Side-chain swaps in a minibinder against a LysR substrate-binding domain

The binder covers a surface made of two target helices and the strands and loops beside them, where leucines and phenylalanines lie among several glutamates. The target is a LysR substrate-binding domain-containing protein, possibly a single domain of it, and the minibinder has 83 residues.

Target sequence: MKQLKIAYFNQLGRRELDQAKTKFEEEYPDTEVKLISTGYDEAFEKMADGEADLVIADKRDEKDDLEREDLAQVGVMAILPKGSYQSGIQMVDKADLSDMTCFIVAKPEEEVAELHLFKDLYQVKSPFIASNSVEEAALLVASGSGYFLINEIAADLLKNDSLQKLFLTDNGAPMRQTIAAFYAEKNPTIAKFNEILKKEY

Starting binder: HSESSKELEKRAAELRAEYREVAKAYLEILREDRGKPYSPDSPVEEFAAGRRPGPNEELLKELFKEMQEIHKELNEVLKELAA

Predicted complex (target, then binder):
Amino acid sequence: MKQLKIAYFNQLGRRELDQAKTKFEEEYPDTEVKLISTGYDEAFEKMADGEADLVIADKRDEKDDLEREDLAQVGVMAILPKGSYQSGIQMVDKADLSDMTCFIVAKPEEEVAELHLFKDLYQVKSPFIASNSVEEAALLVASGSGYFLINEIAADLLKNDSLQKLFLTDNGAPMRQTIAAFYAEKNPTIAKFNEILKKEY
Amino acid sequence: HSESSKELEKRAAELRAEYREVAKAYLEILREDRGKPYSPDSPVEEFAAGRRPGPNEELLKELFKEMQEIHKELNEVLKELAA
């Protein structure tokens, strides 16, 4: 039995990947899809070490030695205390949050990569506190103690009636994250899996 | 509004206040153990040391569990109010 080893950034979750795995294995029963939950940099390290054939992650800095295929564009969402905005408001500009603490959801070893994303790439101007998990950040935000940012896929999975979820904008323009597949060399197995996966988004 | 609804609303307010106090204590200890929030104007390399367990990690775990318990009870009360 052949394996397709897929490292995915843990914050994207595995819902779409599990659906694609099921469909792929039905069509190609001689190949097992193995999903490996990782940190952001860890996913690419596993590919470099030959422990993953495919990385699923959001696009950030250029990866000059890798090919990629865009899978989806998803909104970036601000998670705020319930009642921060009137119930009809669906968006908040990043500039309006600068006086609030932004929790960065990252384990200690992932902290620099996530801080780089929010501070340098998104240019969020809040003071930052690292949080070990979405649950920790959500509990602190639910108490009125700041906000955090996640994509809309992760936000949809977050069930907490004490929170308000708003799309993040940059000077009025919606902020989006591109989810992509990364690989060293495209082969028929990767091509077919990506075709199936893209439809799950 | 029934008398039962008023009792639930009062309980929710009490739980919210308790929750805020526990979360405040949690954040104060985080700042004591892990320092001030990172500035957006600082180089990323200044954050490279990462967080380390501080002297109060066991207290942080206890407060985290307390926040979880209060939040769970608050959600149960809010669910009853919505029914």

The binder's first and third helices meet the target helix carrying E135, E136, L139 and L140. Its short second helix and the flanking loops cover target residues F128 to A130 and the helix carrying L115 and K119. Nothing here is measured in a lab: every structure and every effect is a computed prediction. Each variant is made from, and compared with, the best design so far, called the working design.

The first swap is Q68K, in the binder's third helix, and predicted affinity increases. The glutamine hydrogen bonds to target E135, whereas the lysine forms a salt bridge with it and also lies against L139. Lysine probably suits this spot because it offers both a positive tip for the acid and a hydrocarbon stem for the leucine. K68 enters the working design.

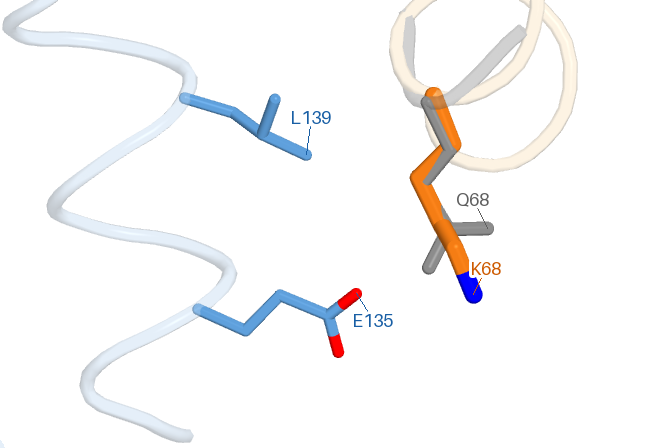
Binder swap Q68K, with the old side chain in gray, the new one in orange, and target E135 and L139 in blue. Throughout, dashed lines are the polar contacts of just the one model drawn; some don't hold up in repeat predictions, and the text doesn't count them.

K24Q in the first helix and Y38L in the following loop are together favored by the calculation. K24 has no steady partner, while Q24 hydrogen bonds to target S145. Y38 rests on target L115, while L38 makes a backbone hydrogen bond with F128, one also seen in the starting design. Elsewhere, binder L27 gains contact with target L140, and binder F47 with I104 and F128. Neither swap can be credited alone, and both are carried forward.

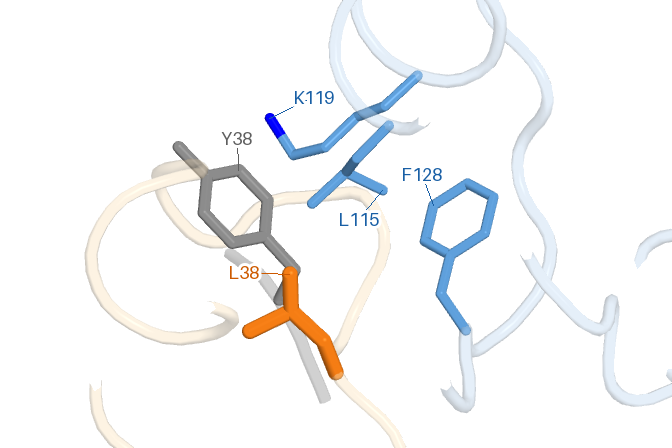
Binder swap Y38L beside target L115, K119 and F128.

With Y19F and Y26F, both in the first helix, predicted binding is far weaker. In the working design, Y19 hydrogen bonds to the backbone of target L139, and Y26 to E136. Phenylalanine keeps each ring but lacks the hydroxyl for these bonds. The variant cannot be placed reliably on the target, so its contacts are unknown, and this pair alone does not show which loss matters.

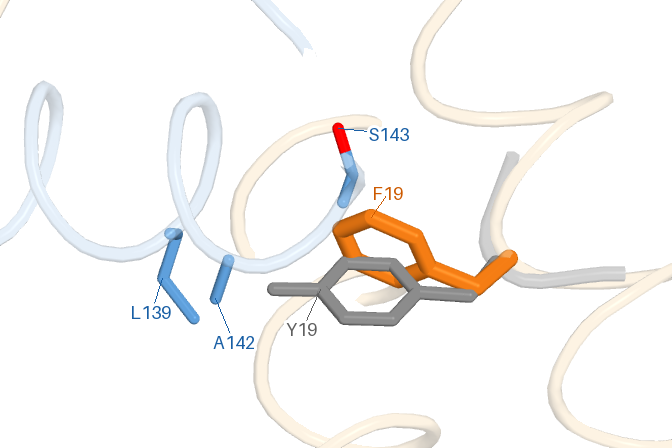
Y19F near target L139, A142 and S143, with the variant laid onto the earlier design's pose.

R34N, late in the first helix, is computed to be unfavorable. The arginine forms a salt bridge with target E136 and a hydrogen bond to the backbone of A130. Asparagine holds neither, presumably because it is short and uncharged, and binder F47 also loses contact with target I104. The working design keeps R34.

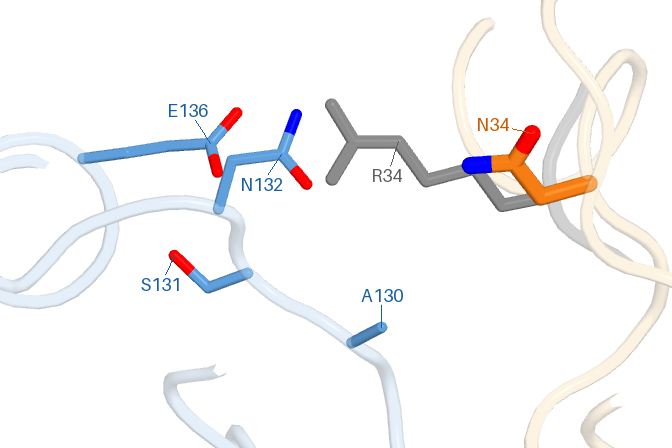
R34N with target A130, S131, N132 and E136.

The third-helix swap N75T is predicted to be harmless, though it brings no gain and is not adopted. The asparagine only grazes target S162, and threonine finds no lasting contact, so there seems to be little to lose here. Binder Y19 stops packing against target L139 without evident cost.

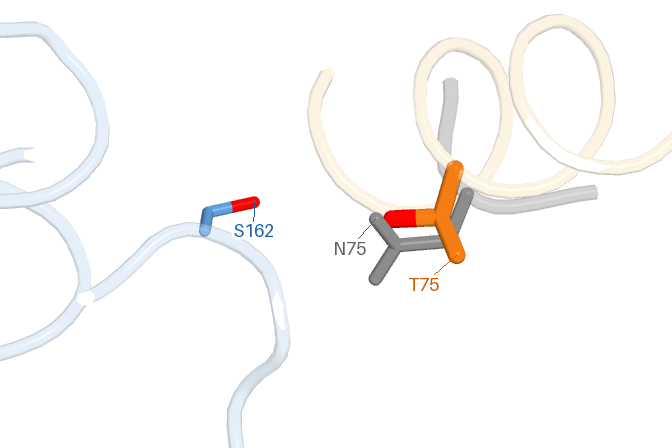
N75T next to target S162.

Combining R51K, in the loop after the second helix, with F64Y in the third helix leaves predicted affinity about the same. R51 forms a salt bridge with target E111, touches A130 and hydrogen bonds to N132, and lysine keeps none of this. Y64 retains the phenylalanine's contacts with target E136 and L139 but not E135, and binder Y19 again loses its packing on L139. The arginine's contacts may be worth less than they appear, although the swaps could offset each other. Neither is kept.

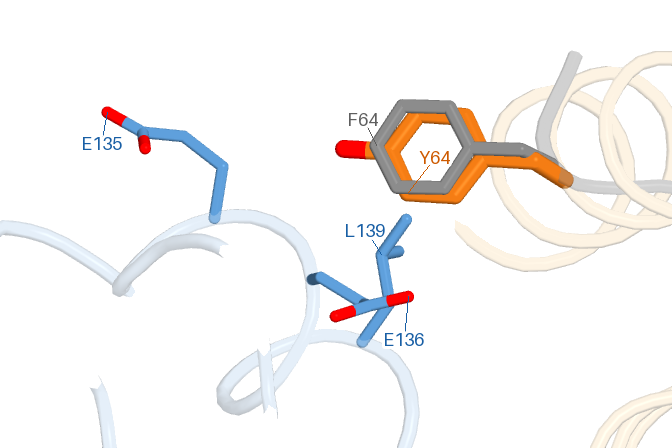
F64Y with target E135, E136 and L139.

When the second helix takes F47L, predicted affinity decreases. The phenylalanine sits among target I104, E111, L115, F128, I129 and A130, spanning helix and strands, whereas leucine merely brushes L115. Binder L27 also loses target L140, and new contacts from binder L30 and R31 to I129 and from R51 to the A106 backbone do not compensate. The site appears to need the size and flat face of a ring as well as hydrophobicity, and F47 stays.

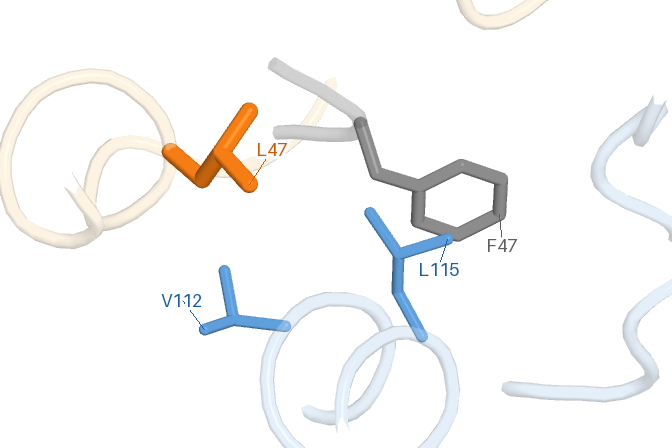
F47L near target V112 and L115, with the old binder laid onto the new pose.

Y19F by itself is computed to be neutral. The hydrogen bond to the target L139 backbone disappears, but the ring still covers L139, A142 and S143, so the hydroxyl looks dispensable. The large loss from the earlier tyrosine pair therefore points to Y26F, or to removing both hydroxyls at once. The working design retains Y19.

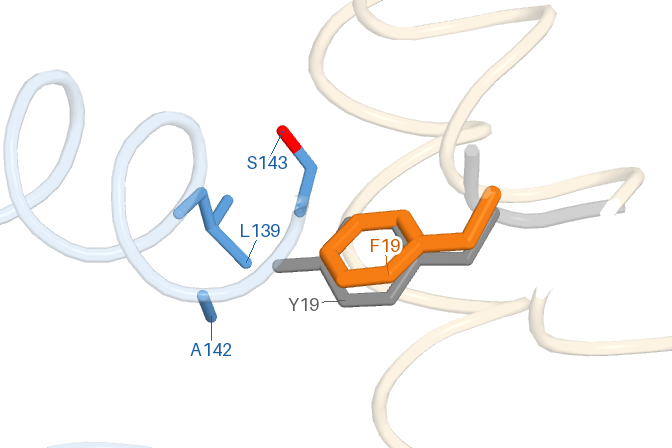
Y19F against target L139, A142 and S143.

A variant carrying Y19T and the loop swap L38M is strongly disfavored by the calculation. No dependable bound arrangement emerges, leaving only the old contacts to reason from. Threonine is probably too small to cover target L139, A142 and S143 as a ring does, and its branching is less suited to a helix. Methionine could in principle keep the backbone bond that L38 makes with target F128. That makes Y19T the likelier cause, though it is not isolated.

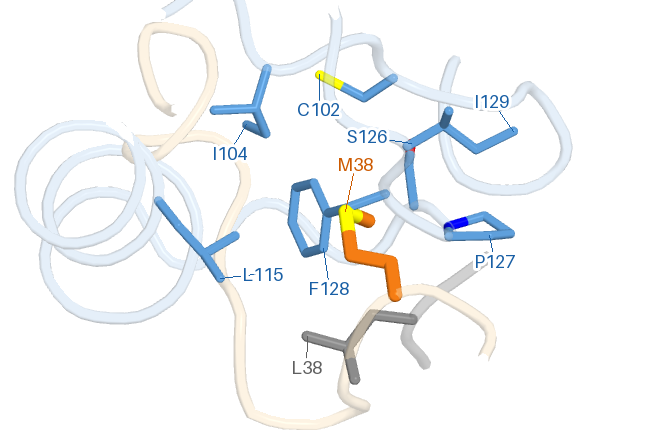
L38M with target C102, I104, L115, S126, P127, F128 and I129, the variant laid onto the earlier design's pose.

A23L and L27G, a turn apart in the first helix, are predicted to be very harmful together. A23 lightly touches target L140 and S143, and the larger leucine presses on S143. Glycine gives up the packing of L27 against target F103 and L140, and may also loosen the helix. Binder Y19 loses its hydrogen bond and its contacts with A142 and S143. Added bulk beside a new cavity plausibly unseats this stretch, but each swap's share is unknown.

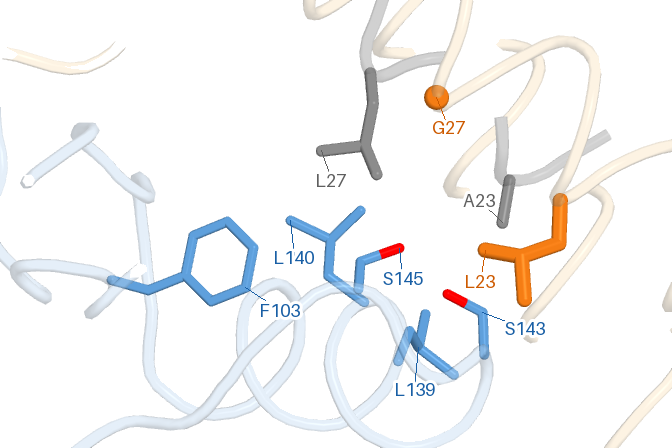
A23L and L27G facing target F103, L139, L140, S143 and S145.

Predicted affinity decreases sharply with Y19E. Of the tyrosine's target partners, L139, A142 and S143, glutamate keeps only S143. The binder shifts, so that its R34 loses the bond to target A130 and its F47 leaves I104 and F128. Since phenylalanine is tolerated at position 19, the likely trouble is replacing a ring with a charge over a largely nonpolar patch.

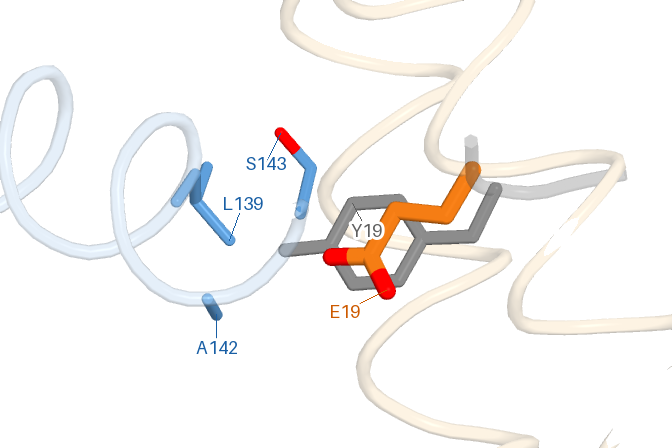
Y19E with target L139, A142 and S143.

Pairing Y26F with K68E is computed to be highly unfavorable. The binder's placement becomes too uncertain to read new contacts. Y26F removes the hydroxyl that bonds to target E136, and K68E turns the salt-bridge partner of target E135 into a like charge. Either could hurt against these adjacent acids. Both variants containing Y26F fare very poorly, but each includes another swap.

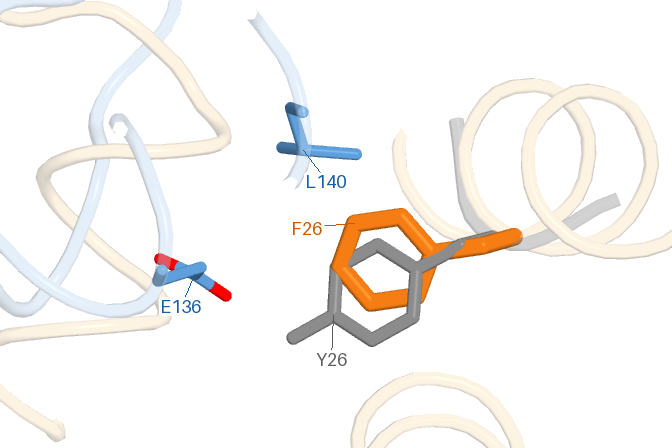
Y26F near target E136 and L140, with the variant laid onto the earlier design's pose.

The loop swap S42V together with N75R in the third helix gives weaker predicted binding. Valine preserves the serine's hydrogen bond to target K119, which uses the binder's backbone. Arginine replaces a glancing contact with target S162 by a salt bridge to D161. The local contacts do not explain the decline, but binder F47 loses target I104 and F128, which may outweigh a new charge pair at the rim.

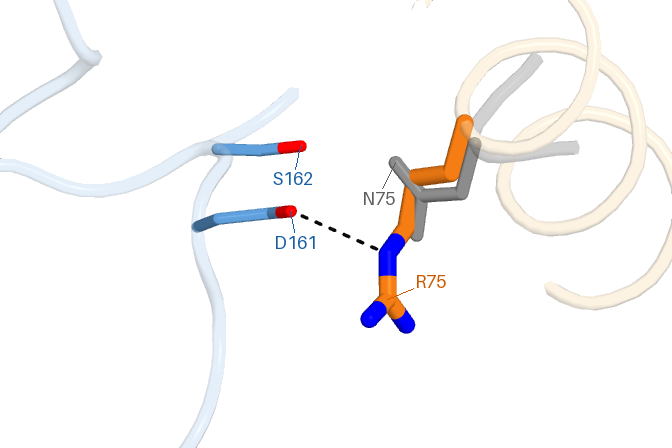
N75R beside target D161 and S162.

V44I, in the second helix, makes no clear difference to predicted affinity. Valine touches target V112, L115 and K119, and isoleucine trades V112 for H116. Binder L38 and the backbone of P40 also pick up contacts with K119. This helix face seems to accept either branched side chain, and the working design keeps valine.

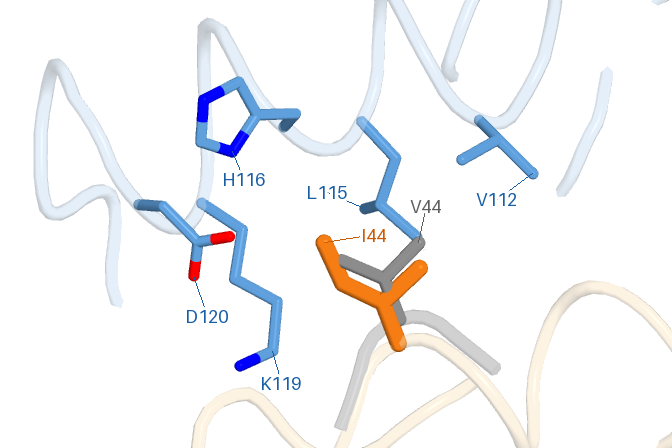
V44I with target V112, L115, H116, K119 and D120.

The calculation strongly disfavors Y26K combined with the loop swap P40S. Lysine still touches target E136 and L140, and replaces the tyrosine's hydrogen bond to E136 with a salt bridge. Serine keeps the proline's contact with target K125, loses S126 and adds a backbone bond to K119. Elsewhere binder M67 gains target L139, but L27 loses L140, F47 loses I129, and K68 loses its salt bridge to E135. The tyrosine ring or the proline's rigidity may help seat the wider interface, and the new salt bridge does not rescue the pair.

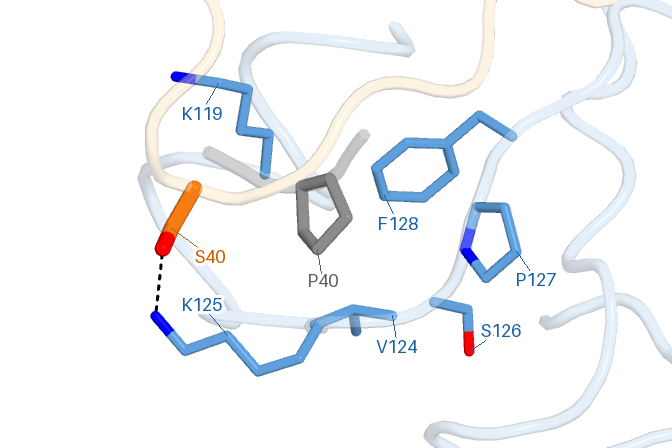
P40S with target K119, V124, K125, S126, P127 and F128.

F64A, in the third helix, is predicted to be harmless. The ring lies across target E135, E136 and L139, while alanine reaches only E136. Nearby, binder Y19 and Y26 lose some packing, and R34 exchanges its E136 salt bridge for a hydrogen bond to target N132. Binder L30 and P37 gain contacts with target I129 and T101, respectively. These adjustments may compensate, or the ring may simply contribute little. With no gain, the swap is not kept.

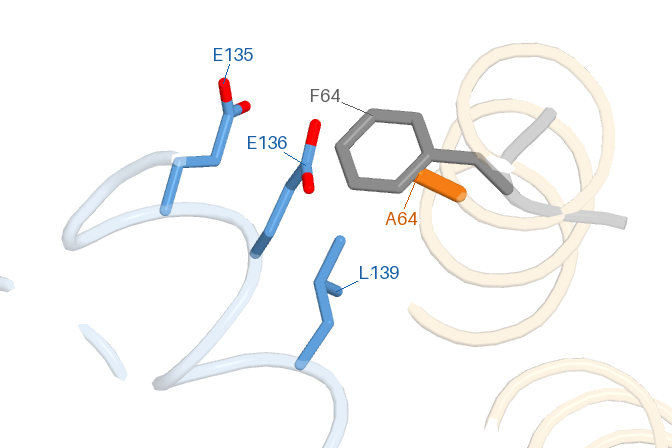
F64A opposite target E135, E136 and L139.

With Y19F and R51Q together, predicted binding is essentially unchanged. F19 again covers target L139, A142 and S143 without the hydrogen bond, while glutamine drops the arginine's links to target E111, A130 and N132. As Y19F alone is neutral, this supports the inference that R51 adds little. The working design stays as it is.

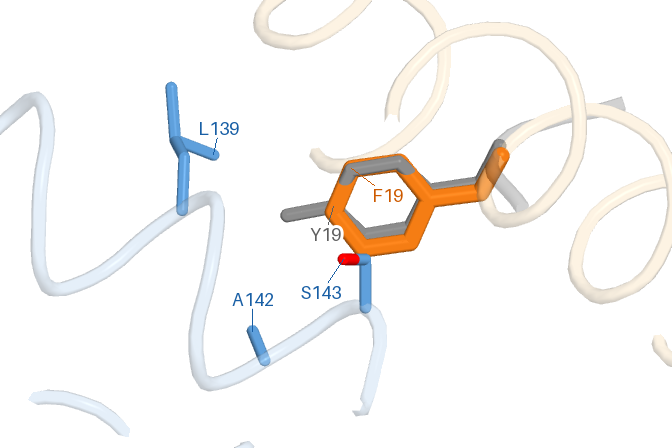
Y19F alongside target L139, A142 and S143.

The best design overall carries K24Q, Y38L and Q68K. Its predicted binding is far stronger than that of the starting design, and its interface is modelled with confidence.

Final binder: HSESSKELEKRAAELRAEYREVAQAYLEILREDRGKPLSPDSPVEEFAAGRRPGPNEELLKELFKEMKEIHKELNEVLKELAA

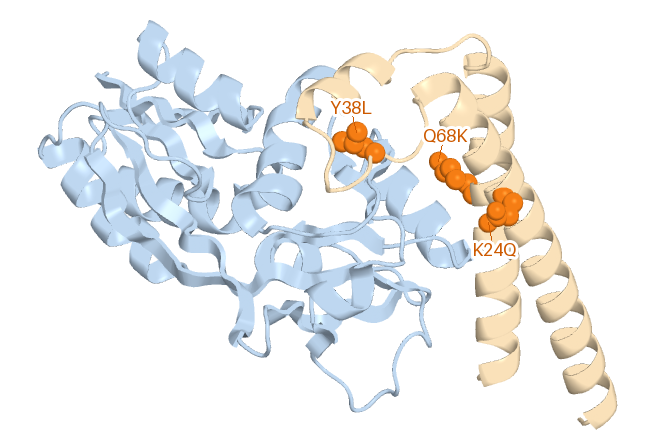
The whole final complex, with the target in pale blue, the binder in pale orange, and side chains that differ from the start as orange spheres.

Against this target, the predictions favor aromatic packing in two places. Binder position 47 prefers phenylalanine to leucine in the hollow around target I104, L115 and F128, and several disfavored variants loosen its contacts from a distance. Position 19 takes tyrosine or phenylalanine over target L139, A142 and S143. A small residue at 23, tyrosine at 26, leucine at 27 and proline at 40 are also worth preserving, although the evidence for them comes only from paired swaps.

The calculation also favors long, positive side chains facing the target's adjacent acids, with lysine at binder position 68 for E135 and arginine at 34 for E136 and the A130 backbone. Glutamine at 24 and leucine at 38 are favored as a pair. Binder positions 44, 51 and 64 tolerate the replacements tried, and 75 tolerates threonine, so these offer the most freedom. The predictions argue against an acid at 19 and probably at 68, against shortening the side chains at 34 or 47, and against accepting a new salt bridge when the packing around F47 or L27 is lost along with it.